User: What surface does this minibinder cover on its target, a GPW/gp25 family protein from Hyphomicrobiales?

Target: MADSTGFSALSPAEMREDFAHVQQSVRIILTTRIGTRVMRRDFGSAIPDLIDRRMTQANVLLLYAAAADALQRWEPRFSLRKASIEAMSVQGQIELRLEGIYYPRGHRGDWSVTQSRDVTVTFGVQGGRA

Starting binder: PPPDSSEIIFEQAMEILREIIREHPSDKQDEYRERADDIFERFRRVKRSDESAEDKDKEYRELIREIIEVAFEVEGQ

Predicted complex (target, then binder):
């Protein structure tokens, strides 16, 4: 607890590898529609229900709040600080950029090691374009 | 204890709301500014309260929903 700062720090390479798992977790959480998992019906996010709406500033806020709520509940290693919509791709895909703080041991309640990280999650047209 | 994501996200949401209000001039613009100020005052009251972190988080999320409602109203929703 008080000696968490004396814990072995992860090397830069180890932190990058561990963060890849957090990235995948973030993607799964945000792309899973709430109600999809039978044994965990609250898992996921509201984003799949929102992503087809016109991206006004108000809709960006709504999508942003949905991301923050889902990540706070389901991924303790990533503390969201800001969300933004990147420019849409030519194919109509929407990229959500998530700026946050990575806590490698957040799932254990240890907040002593931190790194600023970004995650990009792509929504829309997946599997539906054909 | 971890940073409170809802507290930080509230501050960003409030910034965005004030920008939306500024960019949509109307005869109701002062009314919308007053509603934003009221939401911010209630946020400060929650922050000062003796409630648990979990209960504060619930209240922050409610205030964020109110920000979103005002934002849609300003944009004409």

Advisor: It covers a helical face, from the target's Gln57 to Gln72, and the neighboring strand around Leu80, using its first and third helices and its N-terminal loop. All structures and effects on binding here are computed judgments of a modelled interface, not measurements.

User: What does tyrosine in place of the binder's Phe72 do?

Advisor: Predicted binding is improved, and this mutant becomes the baseline. The third-helix ring keeps its packing against the target's Ala58 and Asn59, leaves Leu62, and gains a hydrogen bond to Asn59, which may suit this partly polar spot. The binder's Ser5 also gains a bond to the target's Leu80 backbone.

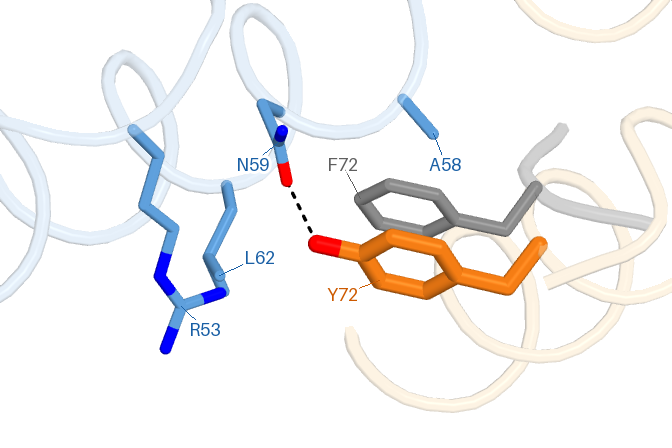
Tyrosine (orange) in place of Phe72 (gray), with target Ala58, Asn59 and Leu62 (blue). In every panel, a dashed line is a polar contact in that particular model; only those that persist from model to model count as bonds in the text.

User: How about valine in place of both Pro3 and Ile20, with phenylalanine in place of Ile68?

Advisor: Predicted affinity falls sharply, and no reliable binding mode emerges. In the baseline, Ile20 rests on the target's Gln57, and Ile68 on Leu61 and Leu62. A rigid ring may crowd those leucines, but the edits cannot be separated.

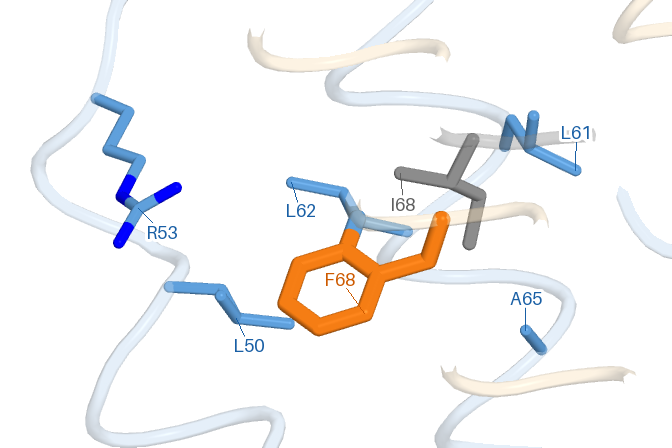
Phenylalanine in place of Ile68, near target Leu61, Leu62 and Ala65.

User: And glutamate in place of both Ser6 and Tyr72, with arginine in place of Gln12?

Advisor: These are expected to reduce affinity greatly. Glu72 forms a salt bridge with the target's Arg53, but gives up Ala58 and Asn59. Arg12 loses glutamine's hydrogen bond to the target's Ala83 backbone, and Glu6, though bonded to Gln72, brings negative charge near Asp69. Repulsion and lost contacts plausibly outweigh the gains.

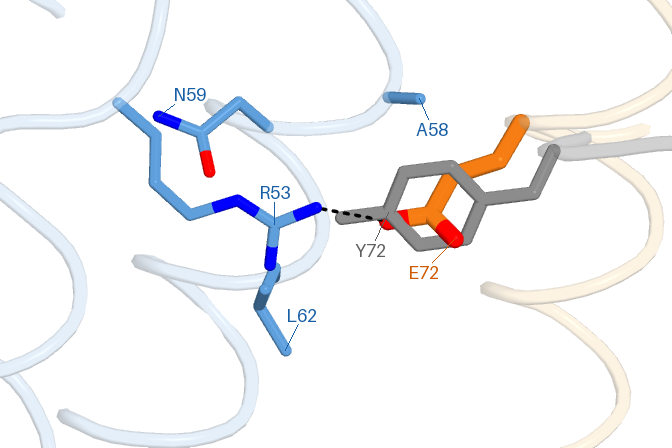
Glutamate in place of Tyr72, with target Arg53, Ala58 and Asn59.

User: What about lysine in place of Glu23 and serine in place of Asp27?

Advisor: Predicted binding is essentially unchanged, so the baseline stays. Either side chain at 23 only grazes the target's Gln57, and loop position 27 has no lasting contact.

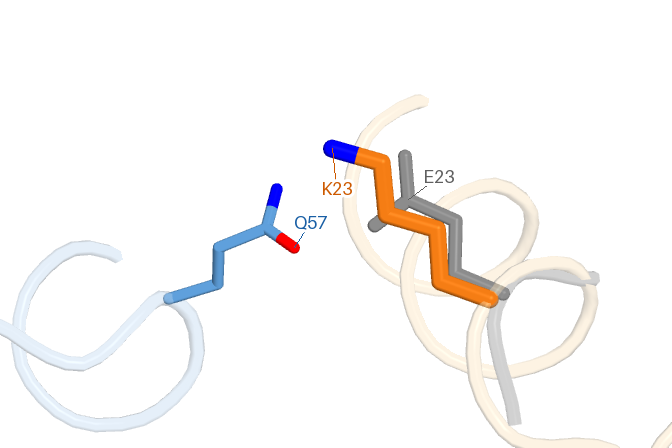
Lysine in place of Glu23, beside target Gln57.

User: Tryptophan in place of Arg61, and threonine in place of Glu75?

Advisor: Predicted binding is greatly reduced, with no trustworthy placement of the binder. Baseline Arg61 only brushes the target's Asp69, whereas Glu75 hydrogen-bonds to Thr56 and the Ala58 backbone. Threonine may be too short for that, though tryptophan's bulk could also be responsible.

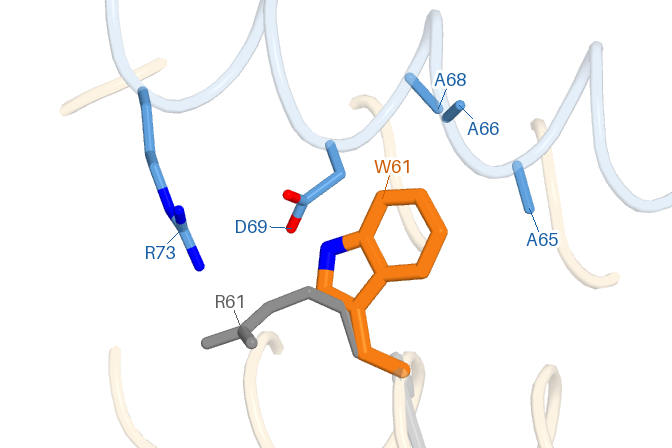
Tryptophan in place of Arg61, overlaid on the earlier pose near target Asp69 and Arg73.

User: What happens with asparagine in place of both Asp4 and Ser6?

Advisor: Predicted affinity rises, and both edits are carried forward. Asn4 packs against the target's Gln72, which aspartate hardly reached, and Asn6 meets Ala68, where serine had no steady partner. Neutral amides may suit the neighborhood of the target's acidic Asp69.

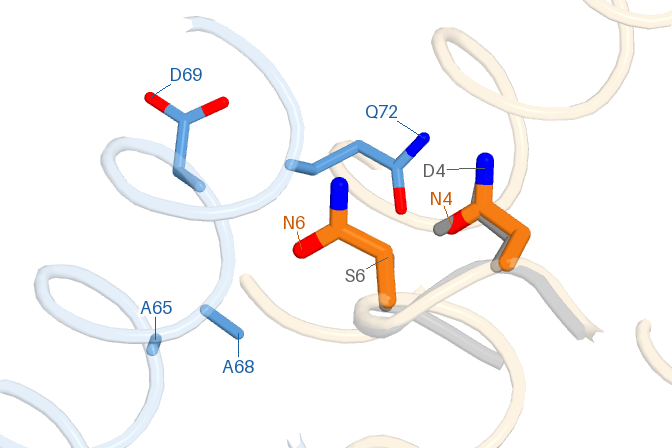
Asparagine in place of Asp4 and Ser6, with target Ala68, Asp69 and Gln72.

User: Arginine in place of Pro2, methionine in place of Ile8 and asparagine in place of Ala13?

Advisor: The combination is expected to enhance affinity and becomes the baseline. Arg2 keeps the target's Trp111 and trades Tyr103 for a hydrogen bond to the Pro76 backbone. Met8 lies against the target's Ser79 as well as Arg81. Asn13 packs against the target's Leu61 and bonds to its backbone, where alanine scarcely reached. Any of these could contribute.

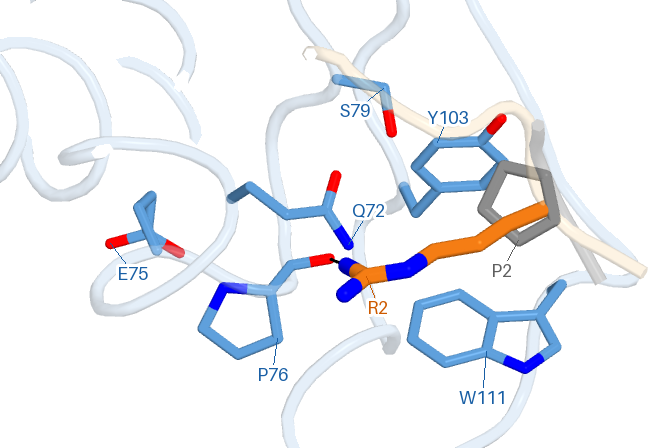
Arginine in place of Pro2, with target Pro76, Tyr103 and Trp111.

User: What about tryptophan in place of Ser5 and valine in place of Gln12?

Advisor: Predicted affinity drops steeply, and the complex cannot be modelled with confidence. Ser5 nestles among the target's Ala68, Gln72 and Leu80, probably with little room for tryptophan. Valine's side chain cannot replace Gln12's hydrogen bond to the target's Ala83 backbone, so both edits are suspect.

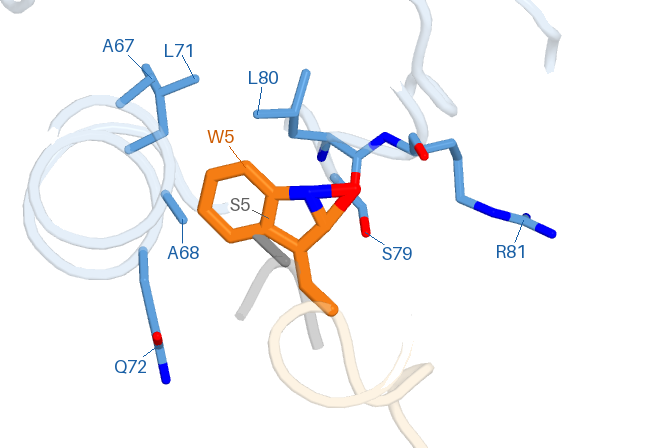
Tryptophan in place of Ser5, among target Ala68, Gln72 and Leu80.

User: Phenylalanine in place of both Arg2 and Ala71?

Advisor: A large reduction in affinity is predicted, without a dependable pose. Phenylalanine lacks arginine's hydrogen-bonding groups for the target's Pro76 backbone. Ala71 sits against the target's Ala58, where a ring might push the helices apart.

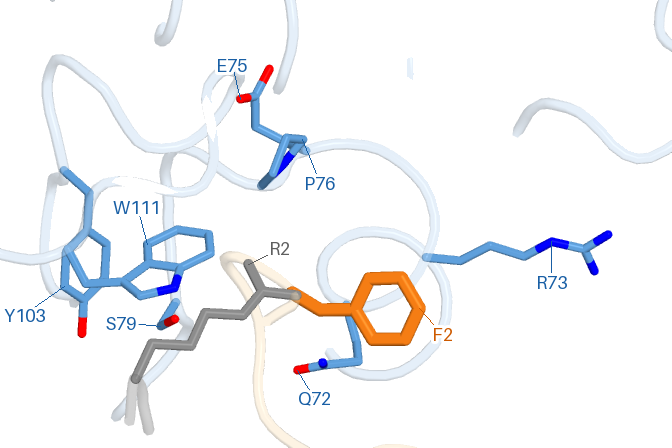
Phenylalanine in place of Arg2, overlaid on the earlier pose near target Pro76 and Trp111.

User: And valine in place of Ile9?

Advisor: Predicted binding holds about level, and the baseline stays. Valine loses the target's Lys82 but still covers Tyr64, Ala68 and Leu80, apparently enough for this hydrophobic patch.

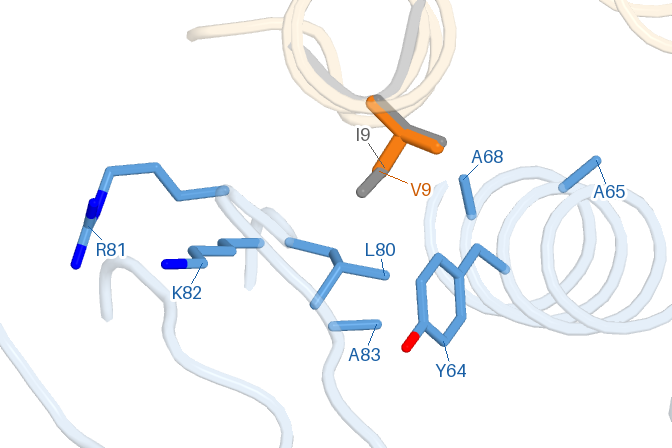
Valine in place of Ile9, with target Tyr64, Ala68, Leu80 and Lys82.

User: What does proline in place of Arg2 do?

Advisor: Predicted affinity hardly moves, so arginine stays. Proline gives up the bond to the target's Pro76 and packs against Tyr103 and Trp111. That suggests the earlier gain owes more to the binder's Met8 or Asn13.

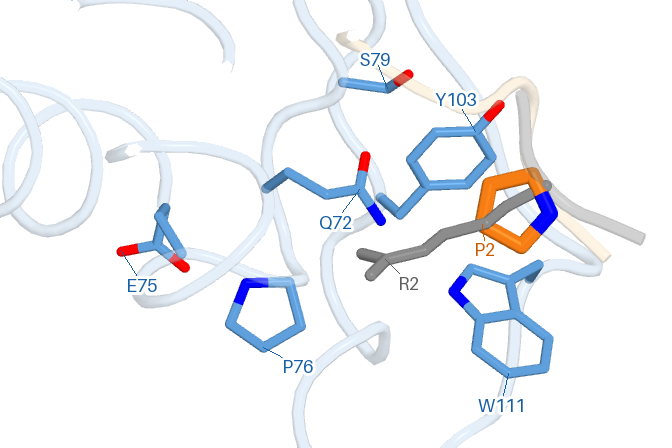
Proline in place of Arg2, with target Pro76, Tyr103 and Trp111.

User: Glutamate in place of Arg2, serine in place of Asn4 and isoleucine in place of Glu75?

Advisor: Predicted binding is much reduced, and no convincing complex forms. Isoleucine cannot make Glu75's hydrogen bonds to the target's Gln57 and Ala58 backbone. That is a plausible cause, since Asn4 now only skims the target's Gln72 and Arg2 is replaceable, but the charge reversal may matter too.

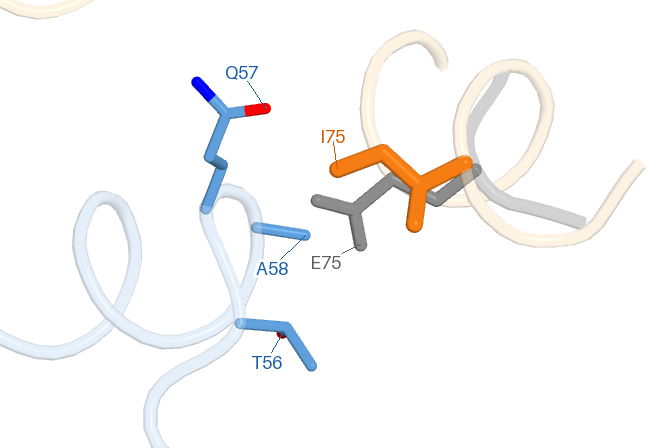
Isoleucine in place of Glu75, overlaid on the earlier pose beside target Thr56, Gln57 and Ala58.

User: How about isoleucine in place of Tyr72?

Advisor: Predicted binding is about the same, and tyrosine stays. Isoleucine loses the hydrogen bond to the target's Asn59 and hardly reaches Ala58. The bond thus seems dispensable in this baseline, and the contacts do not fully explain tyrosine's earlier advantage.

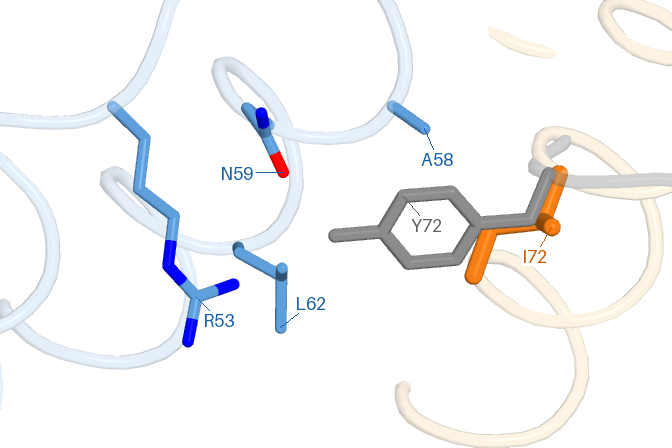
Isoleucine in place of Tyr72, with target Ala58 and Asn59.

User: Alanine in place of Met8?

Advisor: No real change in affinity is expected, so methionine remains. Alanine loses the target's Ser79 but still meets Arg81. By elimination, the binder's Asn13 is the likeliest source of the earlier gain, though no mutant isolates it.

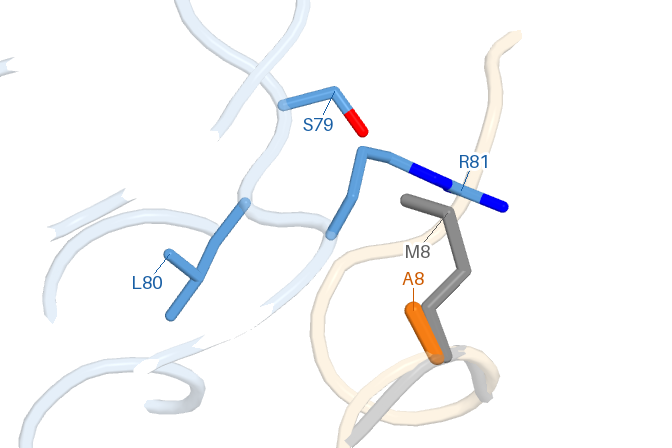
Alanine in place of Met8, with target Ser79 and Arg81.

User: And phenylalanine in place of Ser5?

Advisor: Predicted affinity falls a long way. The ring packs against the target's Ala68, Gln72, Ser79 and Leu80, but the hydrogen bonds to Gln72 and the Leu80 backbone vanish. The binder's Pro3 also loses its backbone bond to the target's Ser79, and its Asn6 leaves Ala68. Bulk here seems to dislodge the start of the helix, consistent with the tryptophan mutant.

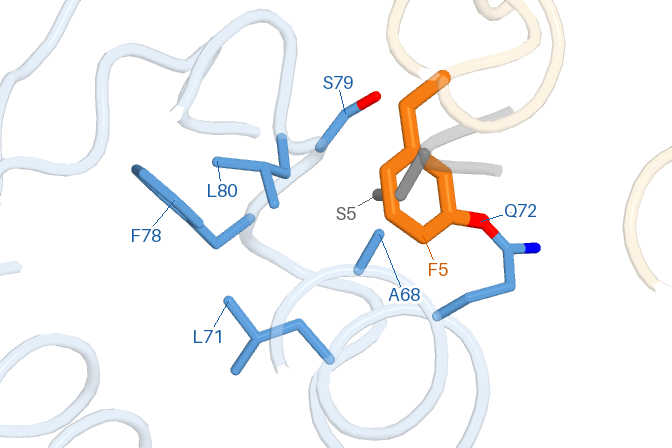
Phenylalanine in place of Ser5, among target Ala68, Gln72, Ser79 and Leu80.

User: Alanine in place of Pro3, valine in place of Ile16 and methionine in place of Ala71?

Advisor: Together they are expected to reduce affinity severely, leaving the binder's position uncertain. In the baseline, Pro3 lies against the target's Tyr103, Ile16 against Leu61 and Tyr64, and Ala71 against Ala58. Crowding at 71 or a loosened loop at 3 would each fit the earlier mutants.

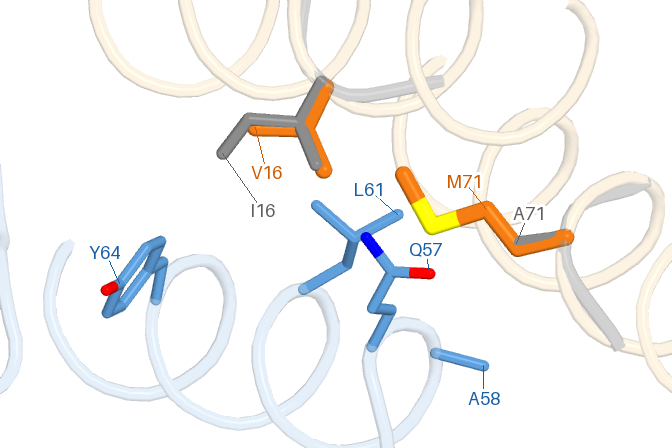
Valine in place of Ile16 and methionine in place of Ala71, overlaid on the earlier pose with target Ala58, Leu61 and Tyr64.

User: What about lysine in place of Glu23 by itself?

Advisor: Predicted binding is effectively unchanged, and the edit is not kept. Glutamate's glancing contact with the target's Gln57 disappears, apparently at no cost.

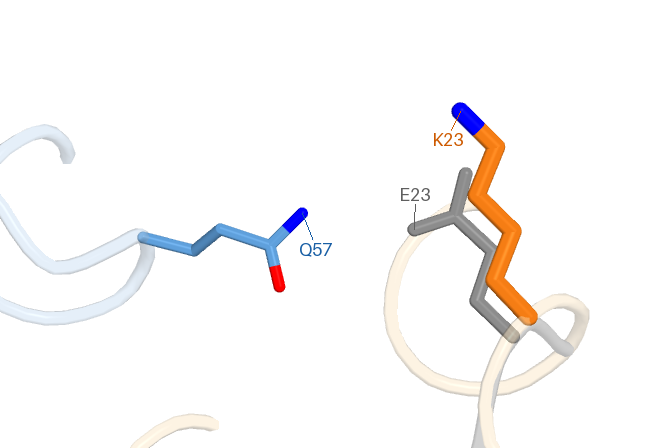
Lysine in place of Glu23, near target Gln57.

User: And valine in place of Ile16 by itself?

Advisor: Predicted affinity stays roughly where it is, as does the baseline. Valine leaves the target's Tyr64 but keeps Leu61. The earlier loss therefore probably involves the edits at Pro3 or Ala71.

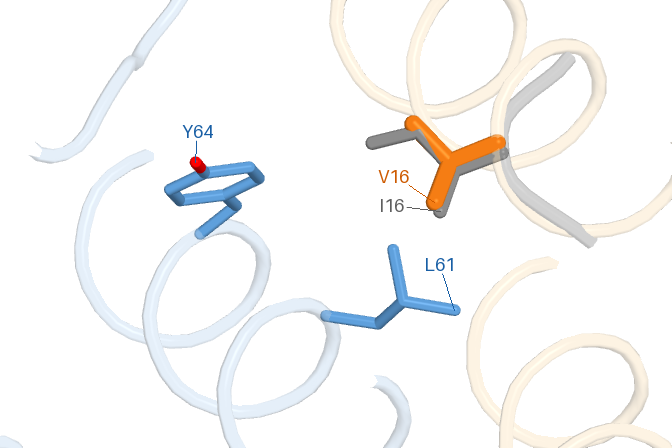
Valine in place of Ile16, with target Leu61 and Tyr64.

User: Which design is best overall?

Advisor: The baseline carrying Arg2, Asn4, Asn6, Met8, Asn13 and Tyr72. Its interface is modelled with confidence, and its predicted binding is far better than the starting design's.

Final binder: PRPNSNEMIFEQNMEILREIIREHPSDKQDEYRERADDIFERFRRVKRSDESAEDKDKEYRELIREIIEVAYEVEGQ

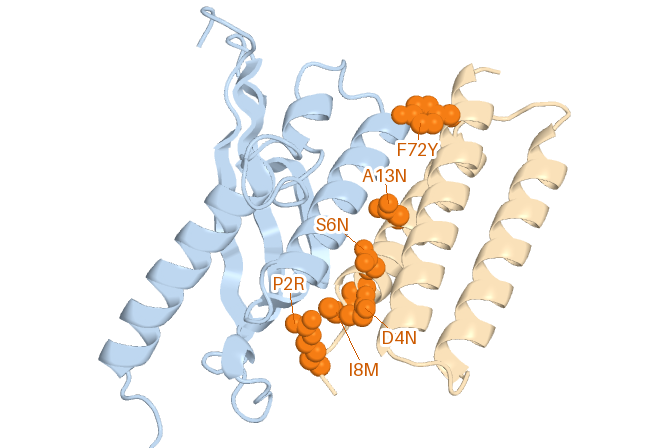
The final complex, with the target pale blue, the binder pale orange and the changed side chains as orange spheres.

User: So what does this target want from a binder?

Advisor: The predictions favor a small hydrogen-bonding residue at binder position 5, tucked against the target's Gln72 and Leu80, and argue against an aromatic ring there. They favor aliphatic side chains at 9, 16 and 68 over the target's Leu61, Leu62, Tyr64 and Ala68, with valine tolerated at 9 or 16. Neutral amides appear to suit 4, 6, 12 and 13, the last three reaching the target's backbone.

On evidence from combined edits only, they favor keeping Pro3, a small residue at 71, and Glu75 against the backbone of the target's Gln57 and Ala58, and avoiding negative charge near its Asp69. Binder Arg61 offers that aspartate a salt bridge instead. Positions 2, 8 and 23 tolerate some variation, as does 72, where tyrosine is preferred to phenylalanine and isoleucine also serves.